# Tuning a nanobody against a gp53-like domain

The surface this nanobody covers is an exposed strand, a neighbouring hydrophobic patch, and a loop rich in small polar residues that also carries an arginine. It belongs to a gp53-like domain-containing protein from Enterobacteriaceae. Every structure and outcome here comes from computation, with no binding measurements behind it.

Target: MSFFSSNMSTNGYSKLPGGLIIQWGWFAVDTTNGVVSNKYVNLPIAMPTALLSVIAMFSTQDPSVRYVGFNTALTSRSQVNFTYVTPTTNSIFFIVMGC

Starting nanobody: QVQLQESGGGSVQAGGSLRLSCVASGSGYNFIEMDWYRQAPGKQRELVAGIFIDGHANYGDFVKGRFTISRDNAKNTVYLQMDSLKPEDTAVYYCAADVSSRGVISMGYWGHGTQVTVSS

The predicted pose of the binder on its target:
């Protein structure tokens, strides 16, 4: 039985019964000056087989001009390429699911 | 359907060089990232290097500038130039690839591996 591994840190993961893996974390971004920027962000661990879902959100009191997505053409089981726009330095928090 | 074929392994003396190649095939797939992993007897498989389709590359800490990953997107081929080889680099080297697939953000595939042996 090998699915009990976890790291409950601020950038961490949990392996669940049946092989589902949930990972979470955050990263800092700088102002984009009105242009879409991107960043490769390492997952705490590489998904063994597949990355299934990515969700992210800015930590902000004013979401009206802050947008985050991810570029599927540049996202692998070990790194997500997040795309974003922000008028200020900020943090993006994410959750991913996979197996 | 997705197939990865490694080549270029072999035996070399310490301080020597080898160049590994891996050709990826599969109709209708975009190979997002192509990687080299290695596994020595009794050890866990570890990342050597990976490179994204846009050229963004990552290296395992033990590489320390000795290896260089590159890719030819027109041929779906990834290369690993291994210089200043040490006996500790002896392992089976595996090609891996991440592809987009319908309904899956990224799916992983593995090659069969090629042996690298570095003698002192």
């Amino acid at each position: 039985m090998s699915f009990f591994s976890s790291n409950m840190s601020t950038n961490g993961y949990s392996k669940l019964p049946g092989g589902l893996i949930i990972q979470w974390g955050w990263f800092a971004v700088d102002t984009t000056n009105g242009v879409v920027s991107n960043k490769y962000v390492n997952l705490p661990i590489a998904m063994p087989t597949a990355l299934l879902s990515v969700i992210a959100m800015f930590s902000t009191q004013d979401p009206s001009v802050r947008y985050v997505g991810f570029n599927t053409a540049l996202t692998s089981r070990s790194q997500v390429n997040f795309t974003y726009v922000t008028p200020t330095t900020n943090s993006i928090f994410f959750i991913v699911m996979g197996c | 359907q997705v197939q990865l074929q490694e080549s270029g392994g072999g035996s070399v003396q310490a301080g020597g060089s080898l160049r590994l190649s891996c050709v990826a095939s599969g109709s209708g797939y975009n190979f997002i990232e192509m990687d080299w992993y290695r596994q020595a007897p009794g050890k866990q498989r570890e990342l050597v290097a990976g490179i994204f389709i846009d050229g963004h590359a990552n290296y395992g800490d033990f590489v320390k500038g000795r290896f260089t990953i590159s890719r030819d997107n027109a041929k779906n081929t990834v290369y690993l130039q291994m210089d200043s080889l040490k006996p500790e680099d002896t392992a089976v080297y595996y090609c891996a690839a991440d592809v987009s697939s319908r309904g899956v953000i990224s799916m992983g595939y593995w090659g069969h591996g090629t042996q690298v042996t570095v003698s002192s």

Numbering runs sequentially along each chain, not by an antibody scheme. Substitutions are always in the nanobody, and each candidate is compared with the parent, the best design so far.

## Asn58 to Arg, Ser106 to Ala, Met107 to Glu

In CDR2, Asn58 hydrogen-bonds to target Gln79. In CDR3, Ser106 bonds to the backbones of target Leu51 and Arg77, and Met107 rests on target Thr49 and Ala50.

The candidate scores above the starting design and becomes the parent. Arg58 bonds to target Ser78, Ala106 keeps the Leu51 pairing, and Glu107 sits loosely near target Arg77. Complementary charge may help, but no substitution is tested alone.

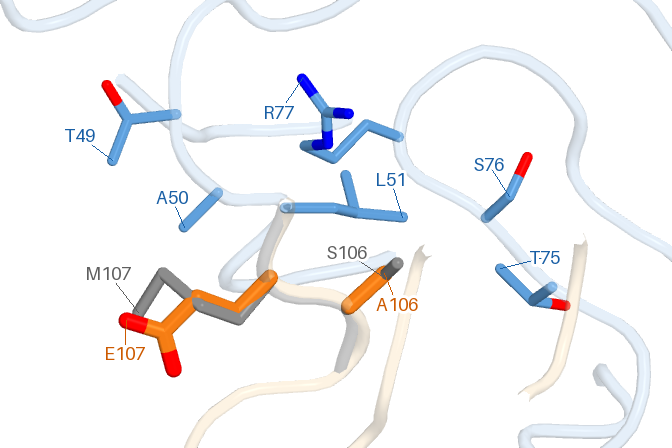
Ser106 to Ala and Met107 to Glu near target Thr49, Leu51 and Arg77, with old side chains gray, new ones orange and target residues blue. These views use one predicted model apiece and draw its polar contacts as dashes; only those that persist from model to model count as bonds in the text.

## Phe52 to Tyr, Ile53 to Pro

In CDR2, Phe52 lies against target Tyr40, Leu74, Thr75, Ser76 and Gln79, while Ile53 only grazes target Ala73 and Leu74.

This pair is predicted to strengthen binding and carries forward. Tyr52 adds hydrogen bonds to Ser76 and Gln79, so its hydroxyl seems to suit the polar rim. Pro53 settles on Leu74 and may stiffen CDR2.

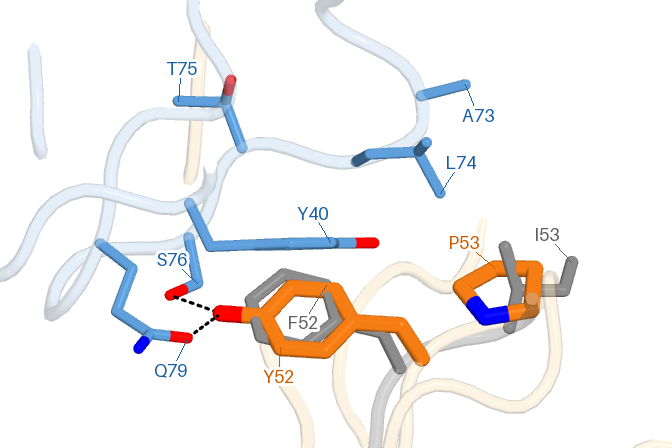
Phe52 to Tyr and Ile53 to Pro beside target Tyr40, Leu74, Ser76 and Gln79.

## Glu107 to Tyr, Gly108 to Ser

Glu107 touches target Ala50, and Gly108 pairs its backbone with target Thr49.

The result scores far below the parent. Tyr107 rests on Thr49, while Ser108 keeps the pairing and adds a bond to target Arg77. These contacts do not explain the drop.

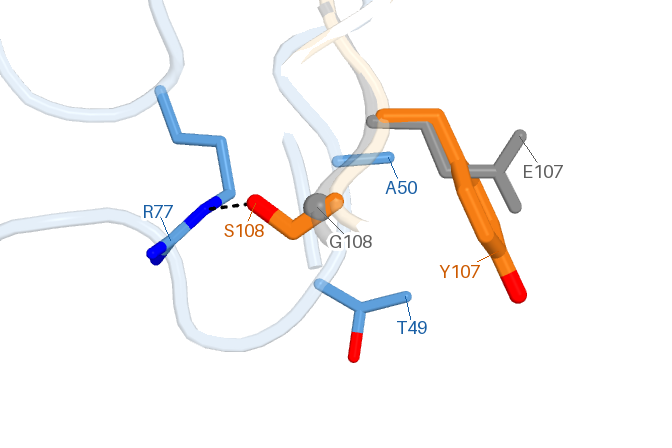
Glu107 to Tyr and Gly108 to Ser near target Thr49, Ala50 and Arg77.

## Ile32 to Leu, Asp54 to Phe, Val104 to Ile

CDR1's Ile32 contacts target Leu74 and Thr75, CDR2's Asp54 hydrogen-bonds to target Tyr40, and CDR3's Val104 brushes target Leu51.

Together these are predicted to weaken binding greatly, and no reliable pose emerges. Phenylalanine cannot replace the aspartate's hydrogen bond, making it one suspect.

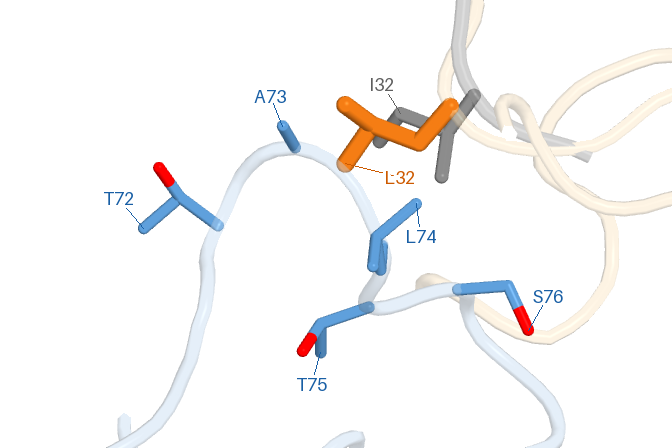
Ile32 to Leu, laid onto the parent's pose, beside target Thr72 through Ser76.

## Tyr52 to Phe, Ala106 to Trp, Gly108 to Asp

Tyr52 bonds to target Ser76 and Gln79, while Ala106 and Gly108 pair with the backbone of target Leu51 and Thr49.

This candidate scores far below the parent. Asp108 gains a salt bridge to target Arg77, but both pairings and the tyrosine's bonds disappear. The bulky tryptophan may lever CDR3 off the strand.

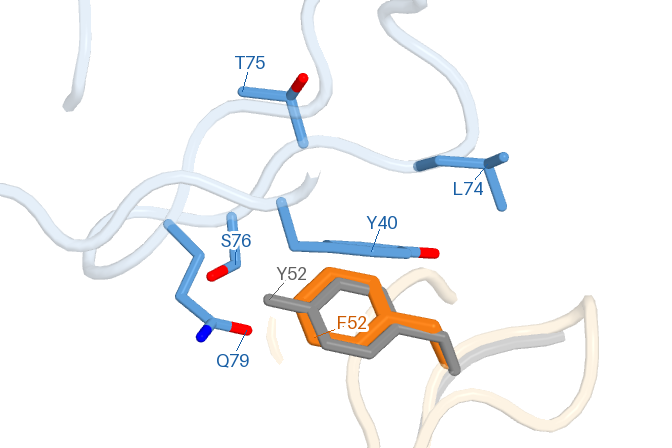
Tyr52 to Phe among target Tyr40, Leu74, Ser76 and Gln79.

## Ile32 to Tyr, Asp54 to Thr, Ile105 to Leu

Ile32 and Asp54 both touch target Leu74. CDR3's Ile105 pairs with target Leu51 and nestles against target Leu52, Ser53, Phe70 and Thr75.

Binding is predicted to weaken sharply, and the nanobody cannot be placed with confidence. Leucine's different branching might fit the patch poorly, though either other change could be responsible.

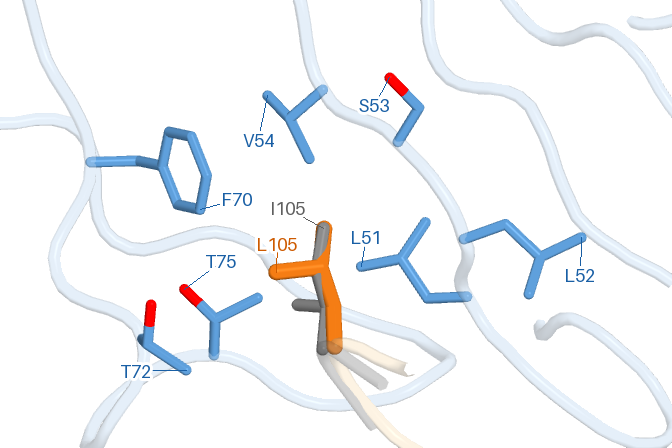
Ile105 to Leu by target Leu51, Leu52, Val54 and Phe70.

## Pro53 to Ser, His56 to Tyr, Arg58 to Ser

These CDR2 residues lean on target Leu74, Tyr40 and Gln79, respectively.

The trio scores far below the parent, with no dependable pose to interpret. Losing proline's rigidity and arginine's reach could plausibly loosen CDR2.

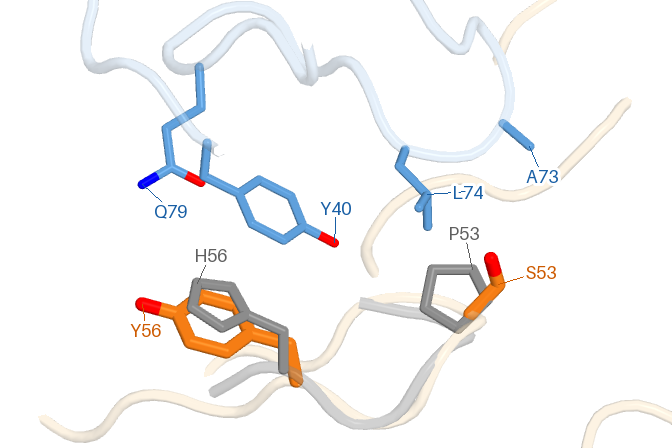
Pro53 to Ser and His56 to Tyr near target Tyr40, Leu74 and Gln79.

## Tyr52 to Asn, Asp54 to Glu, Glu107 to Asp

Tyr52 spans target Tyr40, Leu74, Ser76 and Gln79. Asp54 bonds to Tyr40, and Glu107 touches target Ala50.

The candidate is predicted to weaken binding. Glu54 preserves the aspartate's contacts, but Asn52 reaches only Tyr40 and Asp107 hardly meets the target. The missing ring is a likely cost.

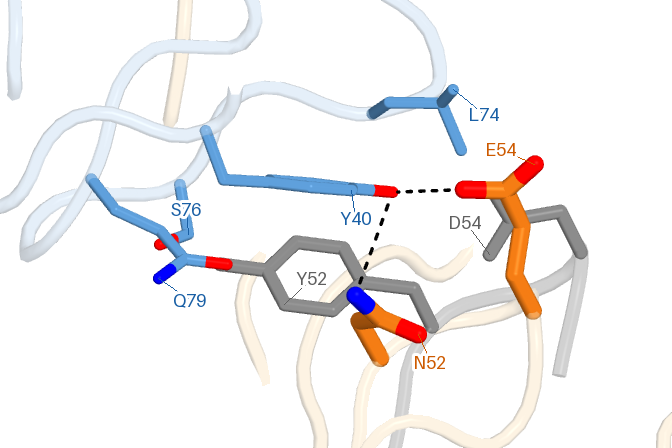
Tyr52 to Asn and Asp54 to Glu around target Tyr40, Leu74, Ser76 and Gln79.

## Asn30 to His, Ile32 to Asn, Val104 to Ile

CDR1's Asn30 has no lasting target contact, Ile32 lies on target Leu74 and Thr75, and Val104 skims target Leu51.

This set scores above the parent and replaces it. Asn32 hydrogen-bonds to the backbone of target Thr72 and Thr75, while His30 and Ile104 make little contact. The likeliest explanation is that an amide satisfies exposed backbone groups that isoleucine cannot.

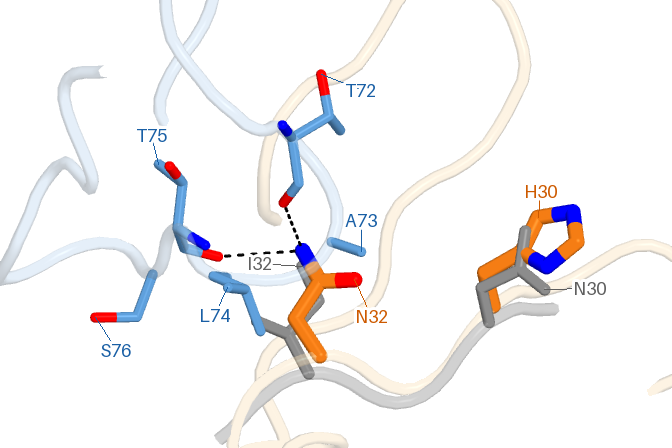
Ile32 to Asn and Asn30 to His near target Thr72 through Ser76.

## Asn32 to Tyr, Asp54 to Leu

Asn32 holds the backbone of target Thr72 and Thr75, and Asp54 bonds to target Tyr40.

The pair is predicted to weaken binding severely, leaving the pose uncertain. Removing two short polar anchors is the probable reason.

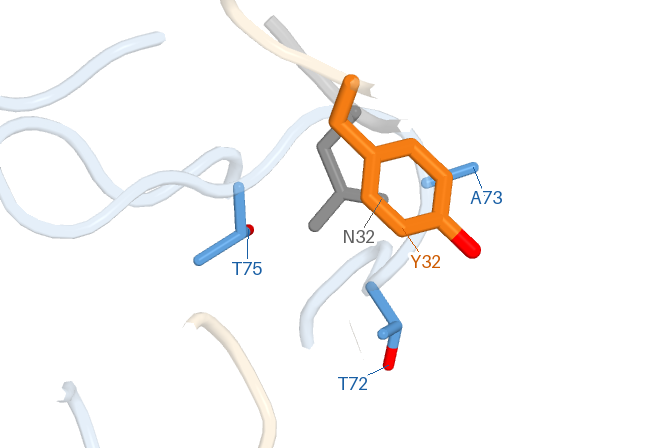
Asn32 to Tyr beside target Thr72, Ala73 and Thr75.

## Tyr52 to Trp, Arg58 to Leu, Ile104 to Thr

Tyr52 bonds to target Ser76 and Gln79, Arg58 bonds to target Ser78, and Ile104 hovers by target Ala50 through Leu52.

The candidate scores far below the parent and yields no trustworthy pose. Tryptophan lacks the hydroxyl and leucine's side chain cannot hydrogen-bond, which may leave the polar rim unsatisfied.

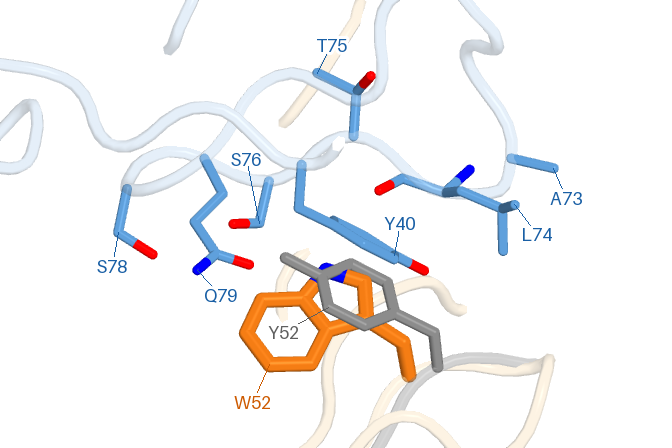
Tyr52 to Trp among target Tyr40, Leu74, Ser76 and Gln79.

## Tyr52 to His, His56 to Asn, Ala106 to Val

Tyr52 covers target Tyr40 and Leu74 through Ser76, His56 touches Tyr40, and Ala106 sits against target Ser76 and Arg77.

These are predicted to weaken binding. Asn56 and Val106 retain the old contacts. His52 bonds to target Gln79 and the Leu74 backbone but misses Thr75 and Ser76, suggesting the smaller ring falls short.

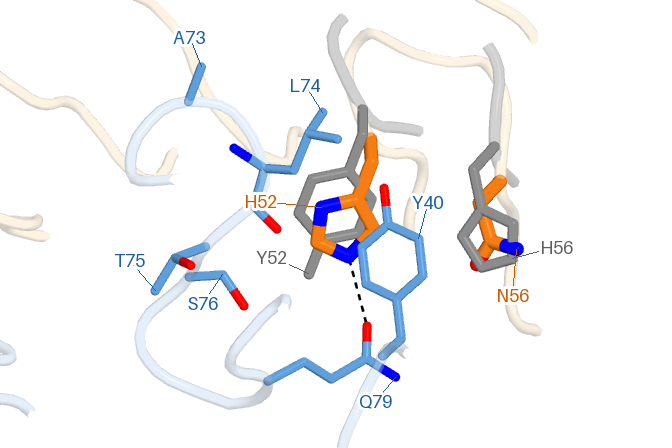
Tyr52 to His and His56 to Asn near target Tyr40, Leu74 and Gln79.

## Asn32 to Gly, His56 to Asn, Ile104 to Leu

Asn32 bonds to target Thr72 and Thr75, His56 rests on target Tyr40, and Ile104 is marginal to the interface.

The combination scores below the parent. Asn56 still touches Tyr40 and Leu104 stays peripheral, but Gly32 loses both hydrogen bonds, which probably accounts for the decline.

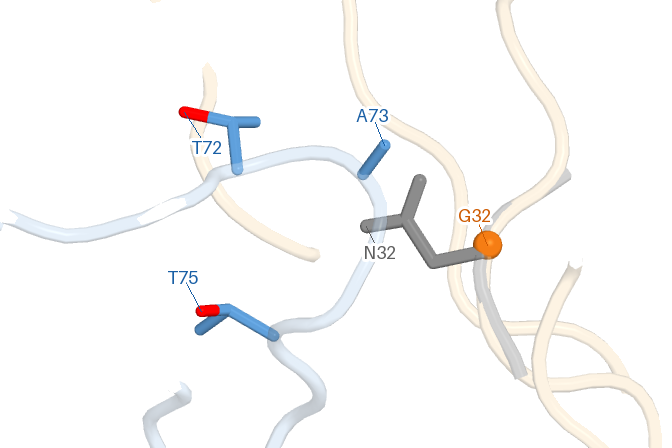
Asn32 to Gly beside target Thr72, Ala73 and Thr75.

## Pro53 to Arg, Glu107 to Asp

Pro53 contacts target Leu74, and Glu107 contacts target Ala50.

Binding is predicted to weaken. Both replacements only skim the target. Since aspartate keeps the charge, lost packing or a floppier CDR2 may be the cause.

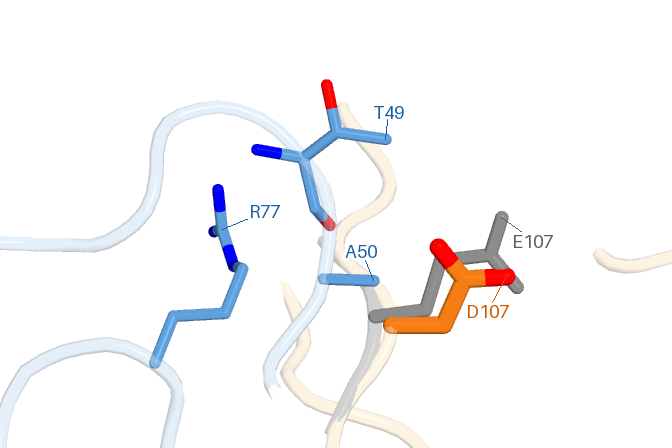
Glu107 to Asp near target Thr49, Ala50 and Arg77.

## Asn32 to Arg, Pro53 to Ile, Asp54 to Asn

Asn32 bonds to target Thr72 and Thr75, Pro53 sits on target Leu74, and Asp54 bonds to target Tyr40.

This candidate scores far below the parent. Arg32 merely rests on target Ala73, Ile53 loosens from Leu74, and Asn54 drops the Tyr40 bond. Polarity alone appears insufficient without the matching geometry.

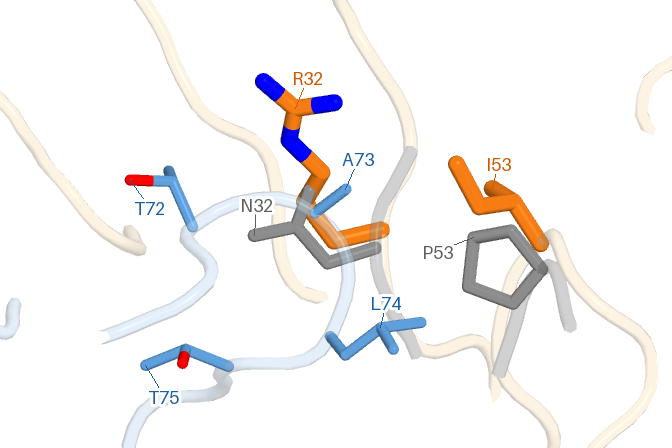
Asn32 to Arg and Pro53 to Ile along target Thr72 through Thr75.

## Pro53 to Phe, Ile105 to Val, Ala106 to Ile

Pro53 touches target Leu74, Ile105 covers the patch around target Leu52 and Phe70, and both Ile105 and Ala106 pair with target Leu51.

The set is predicted to weaken binding. Ile106 keeps its pairing and spreads onto target Thr72 and Thr75, but Phe53 makes scant contact and Val105 retains only Leu52. Valine may be too short for the patch.

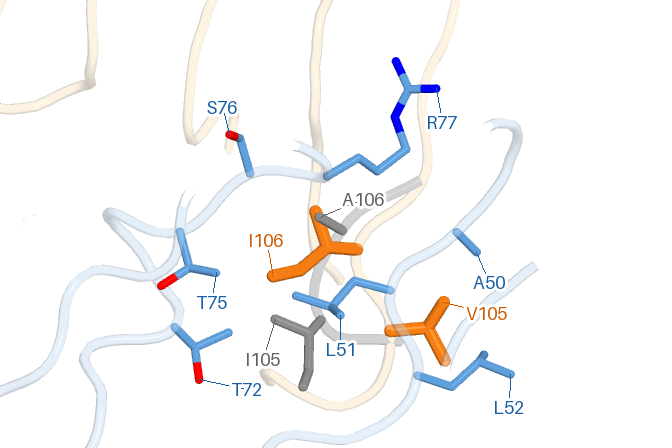
Ile105 to Val and Ala106 to Ile near target Leu51, Leu52, Thr75 and Ser76.

## What this target wants from a binder

The best design carries His30, Asn32, Tyr52, Pro53, Arg58, Ile104, Ala106 and Glu107. It scores far above the start, although its predicted interface is only moderately confident.

Final nanobody: QVQLQESGGGSVQAGGSLRLSCVASGSGYHFNEMDWYRQAPGKQRELVAGIYPDGHARYGDFVKGRFTISRDNAKNTVYLQMDSLKPEDTAVYYCAADVSSRGIIAEGYWGHGTQVTVSS

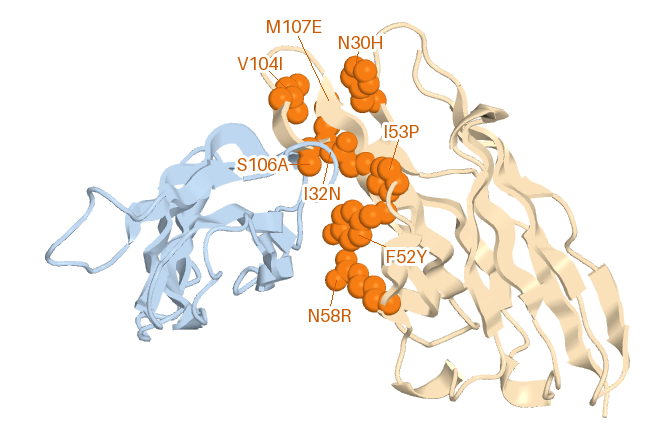
The final complex, with the target pale blue, the nanobody pale orange and side chains that differ from the start as orange spheres.

Because substitutions came in groups, individual preferences are inferences. Along the target's strand, the predictions favor CDR3 backbone pairing with target Leu51 and Thr49, with Ile105 on the hydrophobic patch, a small residue at 106, glutamate at 107 and glycine at 108.

Around the target's loop, they favor well-placed polar groups: the nanobody's Asn32 for target Thr72 and Thr75, Tyr52 for target Ser76 and Gln79, and Arg58 for target Ser78. The nanobody's untouched Glu33 and Asp98 engage target Ser76 and Arg77. Pro53, Asp54 and His56 complete CDR2's hold on target Leu74 and Tyr40.

The predictions argue against large side chains at nanobody position 32, replacing Asp54, resizing the ring at 52, or trading CDR3's backbone pairing for extra side-chain contacts.